# Designing a minibinder for a HutD-family protein

Target, a HutD-family protein from Prevotellaceae: MKIIHQADYKTNTWKGGITRELYITPEGSSLSDRNFDVRISSAVIDLTSSDFSDFSGYKRYILPVEGRLTLFRDERKYELSPLEPFLFSGDEAVRSENSKGAIDFNVIFRADQQVEVKVVERAHADNEQTRTLLFAIDEIIVDGQRVGKHDSVLIDGGYTLEGKAIVVTFL

Starting binder, 74 residues long: QSEEEEAKIAELEKIFDAYFKGKMTFPEALEKFKKFAKKYGMSIEELKEFLKENGDEFVGYRDGDLDEFLRRLR

In silico complex, binder last:
Amino acid sequence: MKIIHQADYKTNTWKGGITRELYITPEGSSLSDRNFDVRISSAVIDLTSSDFSDFSGYKRYILPVEGRLTLFRDERKYELSPLEPFLFSGDEAVRSENSKGAIDFNVIFRADQQVEVKVVERAHADNEQTRTLLFAIDEIIVDGQRVGKHDSVLIDGGYTLEGKAIVVTFL
Amino acid sequence: QSEEEEAKIAELEKIFDAYFKGKMTFPEALEKFKKFAKKYGMSIEELKEFLKENGDEFVGYRDGDLDEFLRRLR
Repeated sequence: MKIIHQADYKTNTWKGGITRELYITPEGSSLSDRNFDVRISSAVIDLTSSDFSDFSGYKRYILPVEGRLTLFRDERKYELSPLEPFLFSGDEAVRSENSKGAIDFNVIFRADQQVEVKVVERAHADNEQTRTLLFAIDEIIVDGQRVGKHDSVLIDGGYTLEGKAIVVTFL
Repeated sequence: QSEEEEAKIAELEKIFDAYFKGKMTFPEALEKFKKFAKKYGMSIEELKEFLKENGDEFVGYRDGDLDEFLRRLR
């Protein structure tokens, strides 16, 4: 397994805050070029209102990690749950509102990829063919190793997790 | 002057908006920024500084990466 510390994340600056890129695949792809398969990120958001960029051909999960996050789509309001990732198409016109300084978690992935996102307080997996990213909501323990709050772990194969985390499974 | 500066900001905002709304690619946006610099007699470094100084005026898209534009403008 590979532990990725907050200090090692690539940081993207935008008008409303800072986004930390936790993972992007394939190697050599980038957010700006729109040539990635999966991009996982967490943002610290100072603006209380913002729009989502167009990601035609992609799907997107989002959930709040700290603070509150509300989405507006088709004149409907969705107050997001920190326990249930919200899935929408990357080509939808979506606006968000959030508490100042909110922290979110995002997975943008090609529509032909199978990606599952869950929030758990513990997990065990035996599947040797699966890649998983774990994001520590609080300090967690993965296969007996401590992982700090908001650090992440990239795992190929099985694992044992104790503590609250977001689990991104590449199926 | 202030009017000219506002016109420059509005022109740059249109480029950013088109990119973030999926109407142009990142390389196309970079070329539009280069043409902007040439139009107003600015060096690339002067354009980068203008973008940094007026960053608050540009569109607040959550998936923005102003640093990437600044890095790849040449």

The target site combines strands and loops. It offers the nonpolar side chains of W14, I45 and F52, hydroxyl groups such as those of T13, S32 and S53, and charged residues including K15, R39, R60 and D104. All structures here are predicted, and every outcome is computed from them rather than measured.

Each variant is made from and compared with the best design so far, called the template. Replacements are always in the binder.

## 1. R62V + G64S + R72K

Loop residue R62 lies against target W14, I45 and F52 and pairs with D104. In helix 4, G64 grazes target N12 to W14, and R72 pairs with target D33. What does R62V + G64S + R72K do?

Prediction: It comes out far behind, with no reliable placement on the target. Losing the long, polar side chain at 62 may contribute, but the three effects cannot be separated.

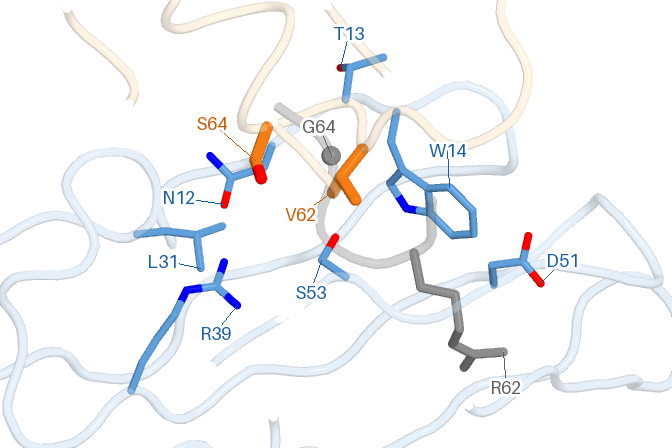
R62V and G64S laid onto the template's pose, with old side chains gray, new ones orange and target residues, including W14, D51 and S53, blue. The close-ups each come from a single predicted structure, whose polar contacts are dashed; the description keeps to bonds found in a majority of the models.

## 2. R62M

Binder R62 also hydrogen-bonds to target S96 and, backbone to backbone, to D51. How does R62M fare alone?

Prediction: It is predicted to destabilize the complex greatly, leaving the binder's position uncertain. Methionine is long and flexible but lacks a strongly hydrogen-bonding tip, which suggests that nonpolar contact is not enough here.

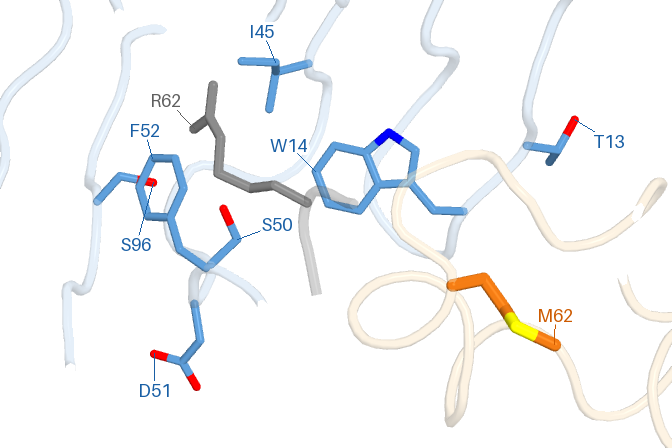
R62M laid onto the template's pose, near target W14, I45, F52 and S96.

## 3. K21I + R62V + D67A

K21 in helix 1 brushes target D54, R62 pairs with target D104, and D67 in helix 4 hydrogen-bonds to target T13. What follows from K21I + R62V + D67A?

Prediction: The variant falls far behind and has no dependable modelled arrangement. Three charged side chains become nonpolar, so lost polar contacts are a plausible cause, though no single replacement can be blamed.

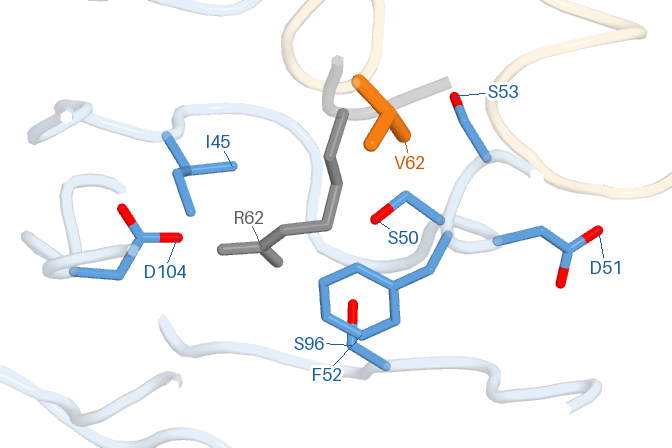
R62V with target I45, F52, S96 and D104.

## 4. D63F

Loop residue D63 forms a salt bridge with target R60, hydrogen-bonds to the target's S53 backbone and touches its F55. What is the effect of D63F?

Prediction: It is predicted to impair binding, and no trustworthy set of new contacts emerges. A bulky, uncharged ring probably suits this polar spot less well than a small carboxylate. The starting design remains the template.

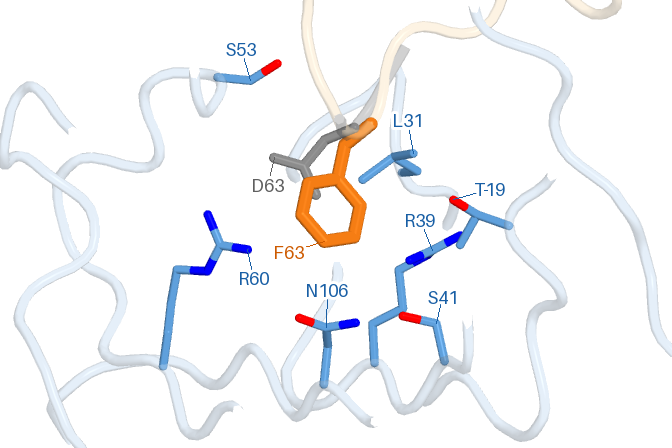
D63F with target R39, S53 and R60.

## 5. F20G + D56T + G60N

F20 in helix 1 and D56 in helix 3 use their backbones to hydrogen-bond to target D54 and K15, respectively. Loop residue G60 skims several target residues, including K15 and D51. Where does F20G + D56T + G60N land?

Prediction: It comes out ahead and becomes the template. G20 keeps the backbone bond, T56 only grazes target W14 and K15, and N60 rests against K15. Binder E57 gains a salt bridge with that lysine, while Y61 and R62 lose some packing. Better engagement of target K15 may explain the gain, but the credit belongs to the set.

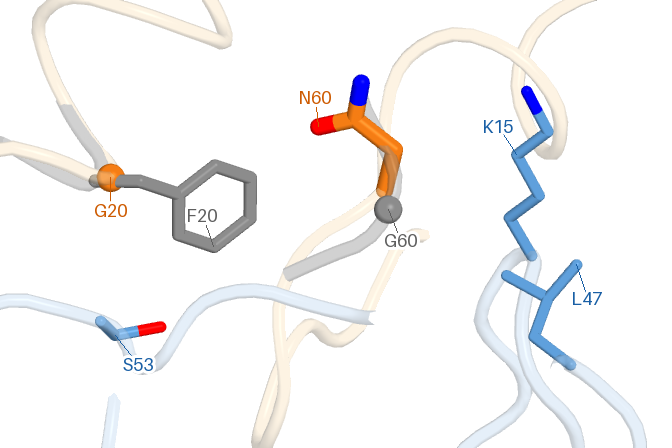
G60N and F20G with target K15, L47 and S53.

## 6. Y19F

Y19 in helix 1 rests on target S32 and hydrogen-bonds to its backbone and to target R34. What happens when Y19F removes the hydroxyl?

Prediction: The replacement is predicted to stabilize the complex and is carried forward. F19 loses both hydrogen bonds but stays against S32. Binder F26 now meets target D33, and binder D65 hydrogen-bonds to target N12. The ring seems to be the useful part, and dropping the hydroxyl may let nearby residues settle better.

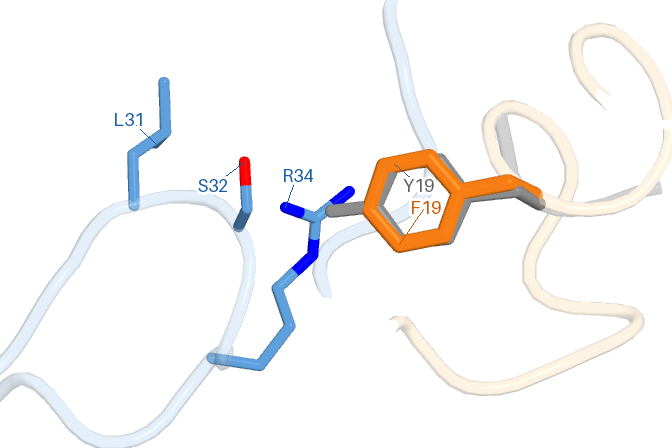
Y19F with target L31, S32 and R34.

## 7. Y61R

Loop residue Y61 makes only light contact with target W14, D51 and S53. How does Y61R compare?

Prediction: It comes out far behind. R61 hydrogen-bonds to the target's F52 backbone and other hydrogen bonds appear, but binder E57 loses its salt bridge with target K15, and binder F26 leaves target D33. The aromatic ring may help position the loop.

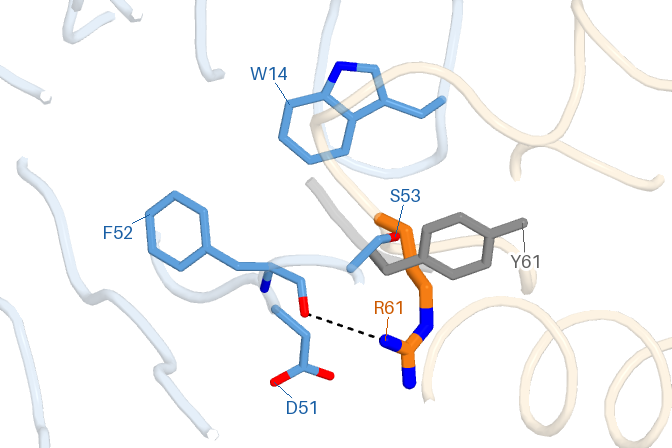
Y61R with target W14, D51, F52 and S53.

## 8. K21Y

K21 in helix 1 still only brushes target D54. What does K21Y change?

Prediction: It is predicted to impair binding severely. Y21 gains a hydrogen bond to target D51, and binder R62 and D65 gain others, but binder E57 and F26 lose their contacts with target K15 and D33. The new ring possibly nudges the interface into a poorer fit.

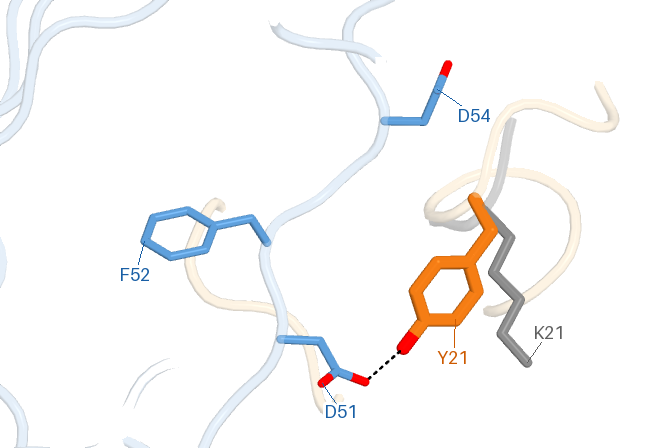
K21Y with target D51, F52 and D54.

## 9. D67Q

D67 in helix 4 hydrogen-bonds to both the backbone and the side chain of target T13. What comes of D67Q?

Prediction: The variant comes out about level and is not kept. Q67 retains both bonds and lies closer against T13. Near target K10, binder D65 gains a salt bridge and binder R71 no longer brings a like charge close. Hydrogen bonding, which an amide also supplies, appears to matter more than charge at 67.

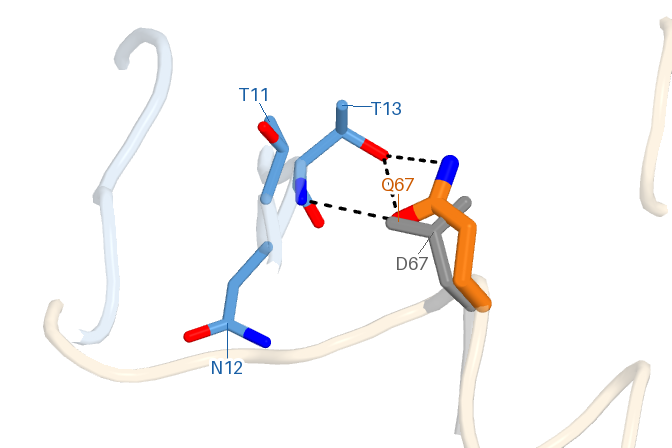
D67Q with target T11, N12 and T13.

## 10. Y61F + D63A + L66D

In the loop, Y61 grazes target W14, D51 and S53, while D63 now pairs with target R39 and R60. L66 in helix 4 shares a backbone hydrogen bond with target T13. How does Y61F + D63A + L66D fare?

Prediction: It is predicted to destabilize the complex greatly, and the binder cannot be placed with confidence. Alanine cannot form the salt bridges of D63, a possible cause, although the other replacements may also contribute.

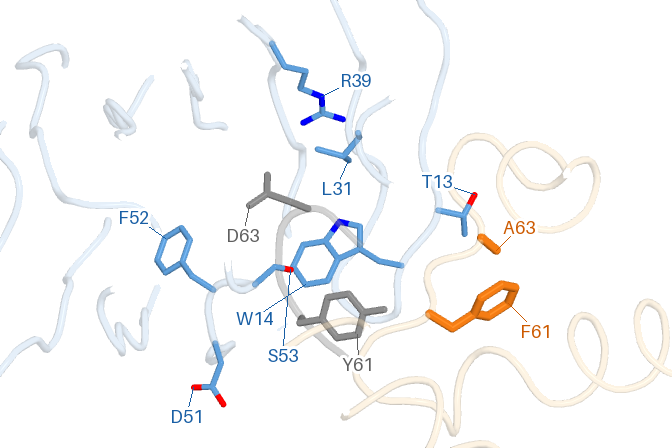
D63A and Y61F laid onto the template's pose, near target W14, R39, D51 and S53.

## 11. V59S

Loop residue V59 sits against target W14 and shares a backbone hydrogen bond with target K15. What does V59S do?

Prediction: It falls far behind. S59 keeps the backbone bond but loses the W14 contact. Binder N60 and Y61 gain contacts around target D51, while binder F19, F26 and E57 lose packing. Valine's branched, nonpolar side chain probably covers the tryptophan as serine cannot.

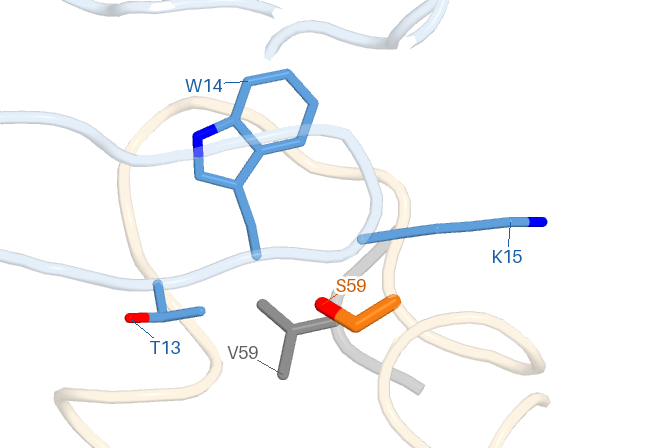
V59S with target T13, W14 and K15.

## 12. T56D

In the current template, T56 of helix 3 lies against target W14 and shares a backbone hydrogen bond with target K15. What if T56D restores the starting residue?

Prediction: The reversal is predicted to impair binding sharply. D56 hardly reaches either residue, and binder E57 and F26 lose packing. This isolates threonine's value in this template, perhaps because its methyl group suits the tryptophan better than a carboxylate does.

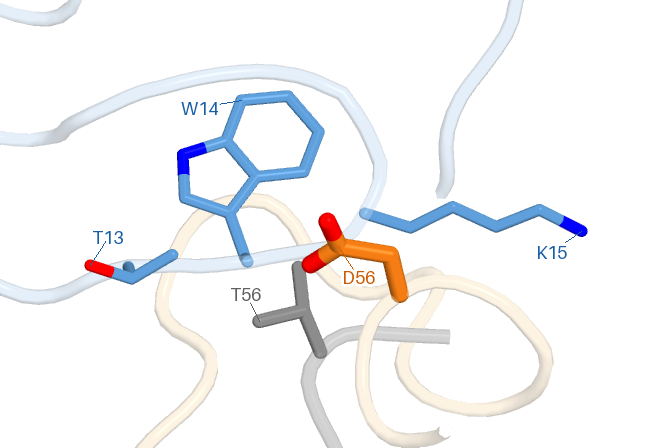
T56D with target T13, W14 and K15.

## 13. T56M + N60W + R62W

Binder T56 touches target W14, binder N60 touches target K15, and binder R62 reaches target W14, F52, S96 and D104. What is the result of T56M + N60W + R62W?

Prediction: The variant comes out far behind, without a credible docked arrangement. Three bulky, largely nonpolar side chains may crowd the site or cost polar contacts, but their separate effects are unknown.

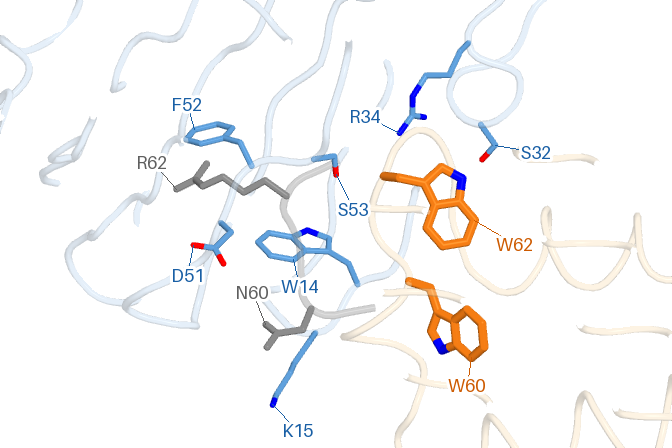
R62W and N60W laid onto the template's pose, near target W14, K15, D51 and F52.

## 14. K21R + N60D + D63T

Binder K21 lies near target D54, N60 meets target K15, and D63 pairs with target R39 and R60. Where does K21R + N60D + D63T land?

Prediction: It is predicted to destabilize the complex greatly, and its position on the target is unresolved. Losing the carboxylate at 63 is a candidate cause, consistent with D63F, but is not isolated here.

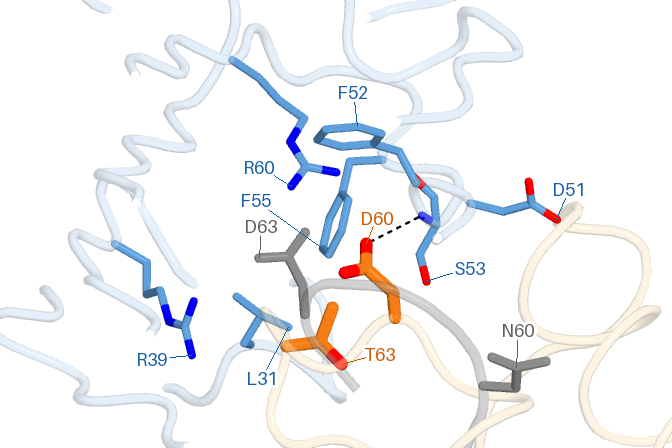
D63T and N60D with target R39, D51, F55 and R60.

## 15. G64A

G64 at the start of helix 4 skims target N12, T13, W14 and S53. What difference does the methyl group of G64A make?

Prediction: The variant comes out behind, so variant 6 remains the template. A64 makes only faint contacts. Despite some gains elsewhere, binder V59 leaves target W14, and binder E57 loses its salt bridge with target K15. Glycine's small size or backbone freedom may help the preceding loop fit.

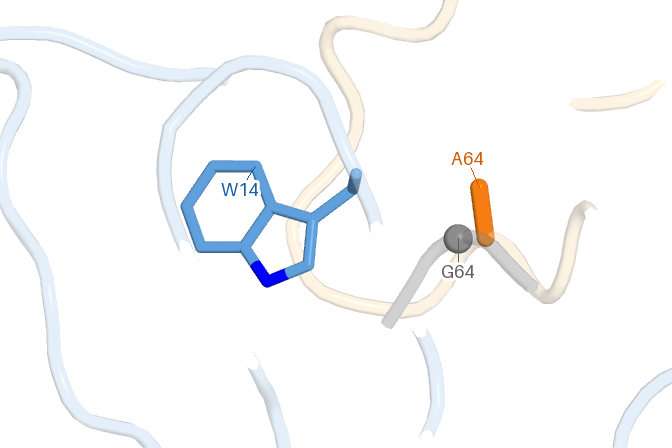
G64A beside target W14.

## 16. R62E

Loop residue R62 lies against target W14 and F52, hydrogen-bonds to target S50, D51, S53 and S96, and forms a salt bridge with target D104. What does the charge reversal R62E do?

Prediction: It is predicted to improve binding greatly and becomes the template. The binder shifts on the target. E62 touches target W14, T19 and A43 and hydrogen-bonds to T19, S41 and, through its own backbone, R39. Binder Y61 now occupies much of arginine's former place, and binder N60 moves against target D51 and F52.

This rearrangement probably outweighs both the like charge near target D104 and the lost salt bridge between binder E57 and target K15. A residue with many contacts can still stand in the way of a better arrangement.

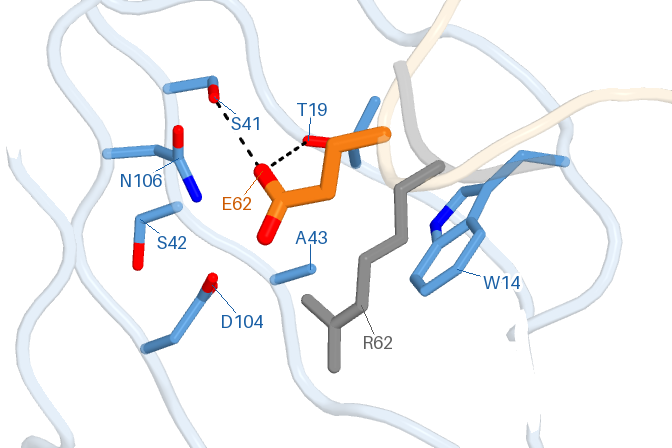
R62E with target W14, T19, S41, A43 and D104.

## What the predictions favor

The best design is variant 16, which carries Y19F + F20G + D56T + G60N + R62E. It comes out far ahead of the start in the prediction, with a confidently modelled interface.

Final sequence: QSEEEEAKIAELEKIFDAFGKGKMTFPEALEKFKKFAKKYGMSIEELKEFLKENGTEFVNYEDGDLDEFLRRLR

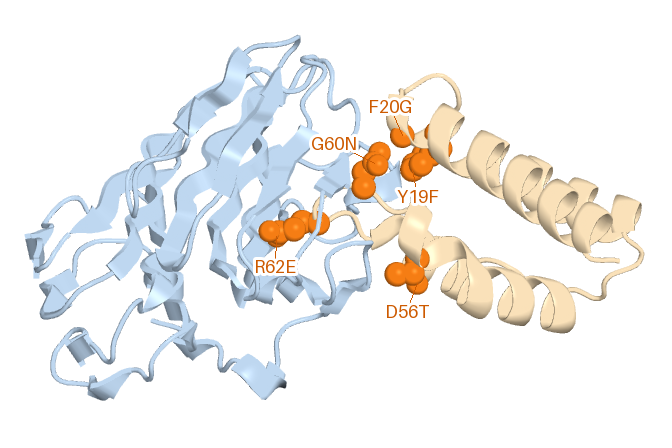
The whole final complex, with the target pale blue, the binder pale orange and side chains that differ from the start as orange spheres.

The predictions favor an interface built around target W14. Binder T56 and V59 lay small, branched side chains against it while their backbones hydrogen-bond to target K15. The aromatic Y61 sits among target W14, I45 and F52 and hydrogen-bonds to D104. Polar side chains flank it: glutamate at 62 reaches target T19 and S41, while binder N60 and D63 hydrogen-bond to target S53. Glycine is preferred to alanine at 64.

Around this core, binder F19 and F26 rest their rings on target S32, G20 bonds to the target's D54 backbone, and R72 pairs with target D33. Position 67 hydrogen-bonds to target T13, with aspartate and glutamine doing about equally well.

The predictions disfavor methionine at 62, and every combination with valine or tryptophan there also falls far behind. They likewise argue against tyrosine at 21, aspartate at 56, serine at 59, arginine at 61 and giving up aspartate at 63. These comparisons all precede the shift that comes with R62E, so they may not all carry over to the final arrangement.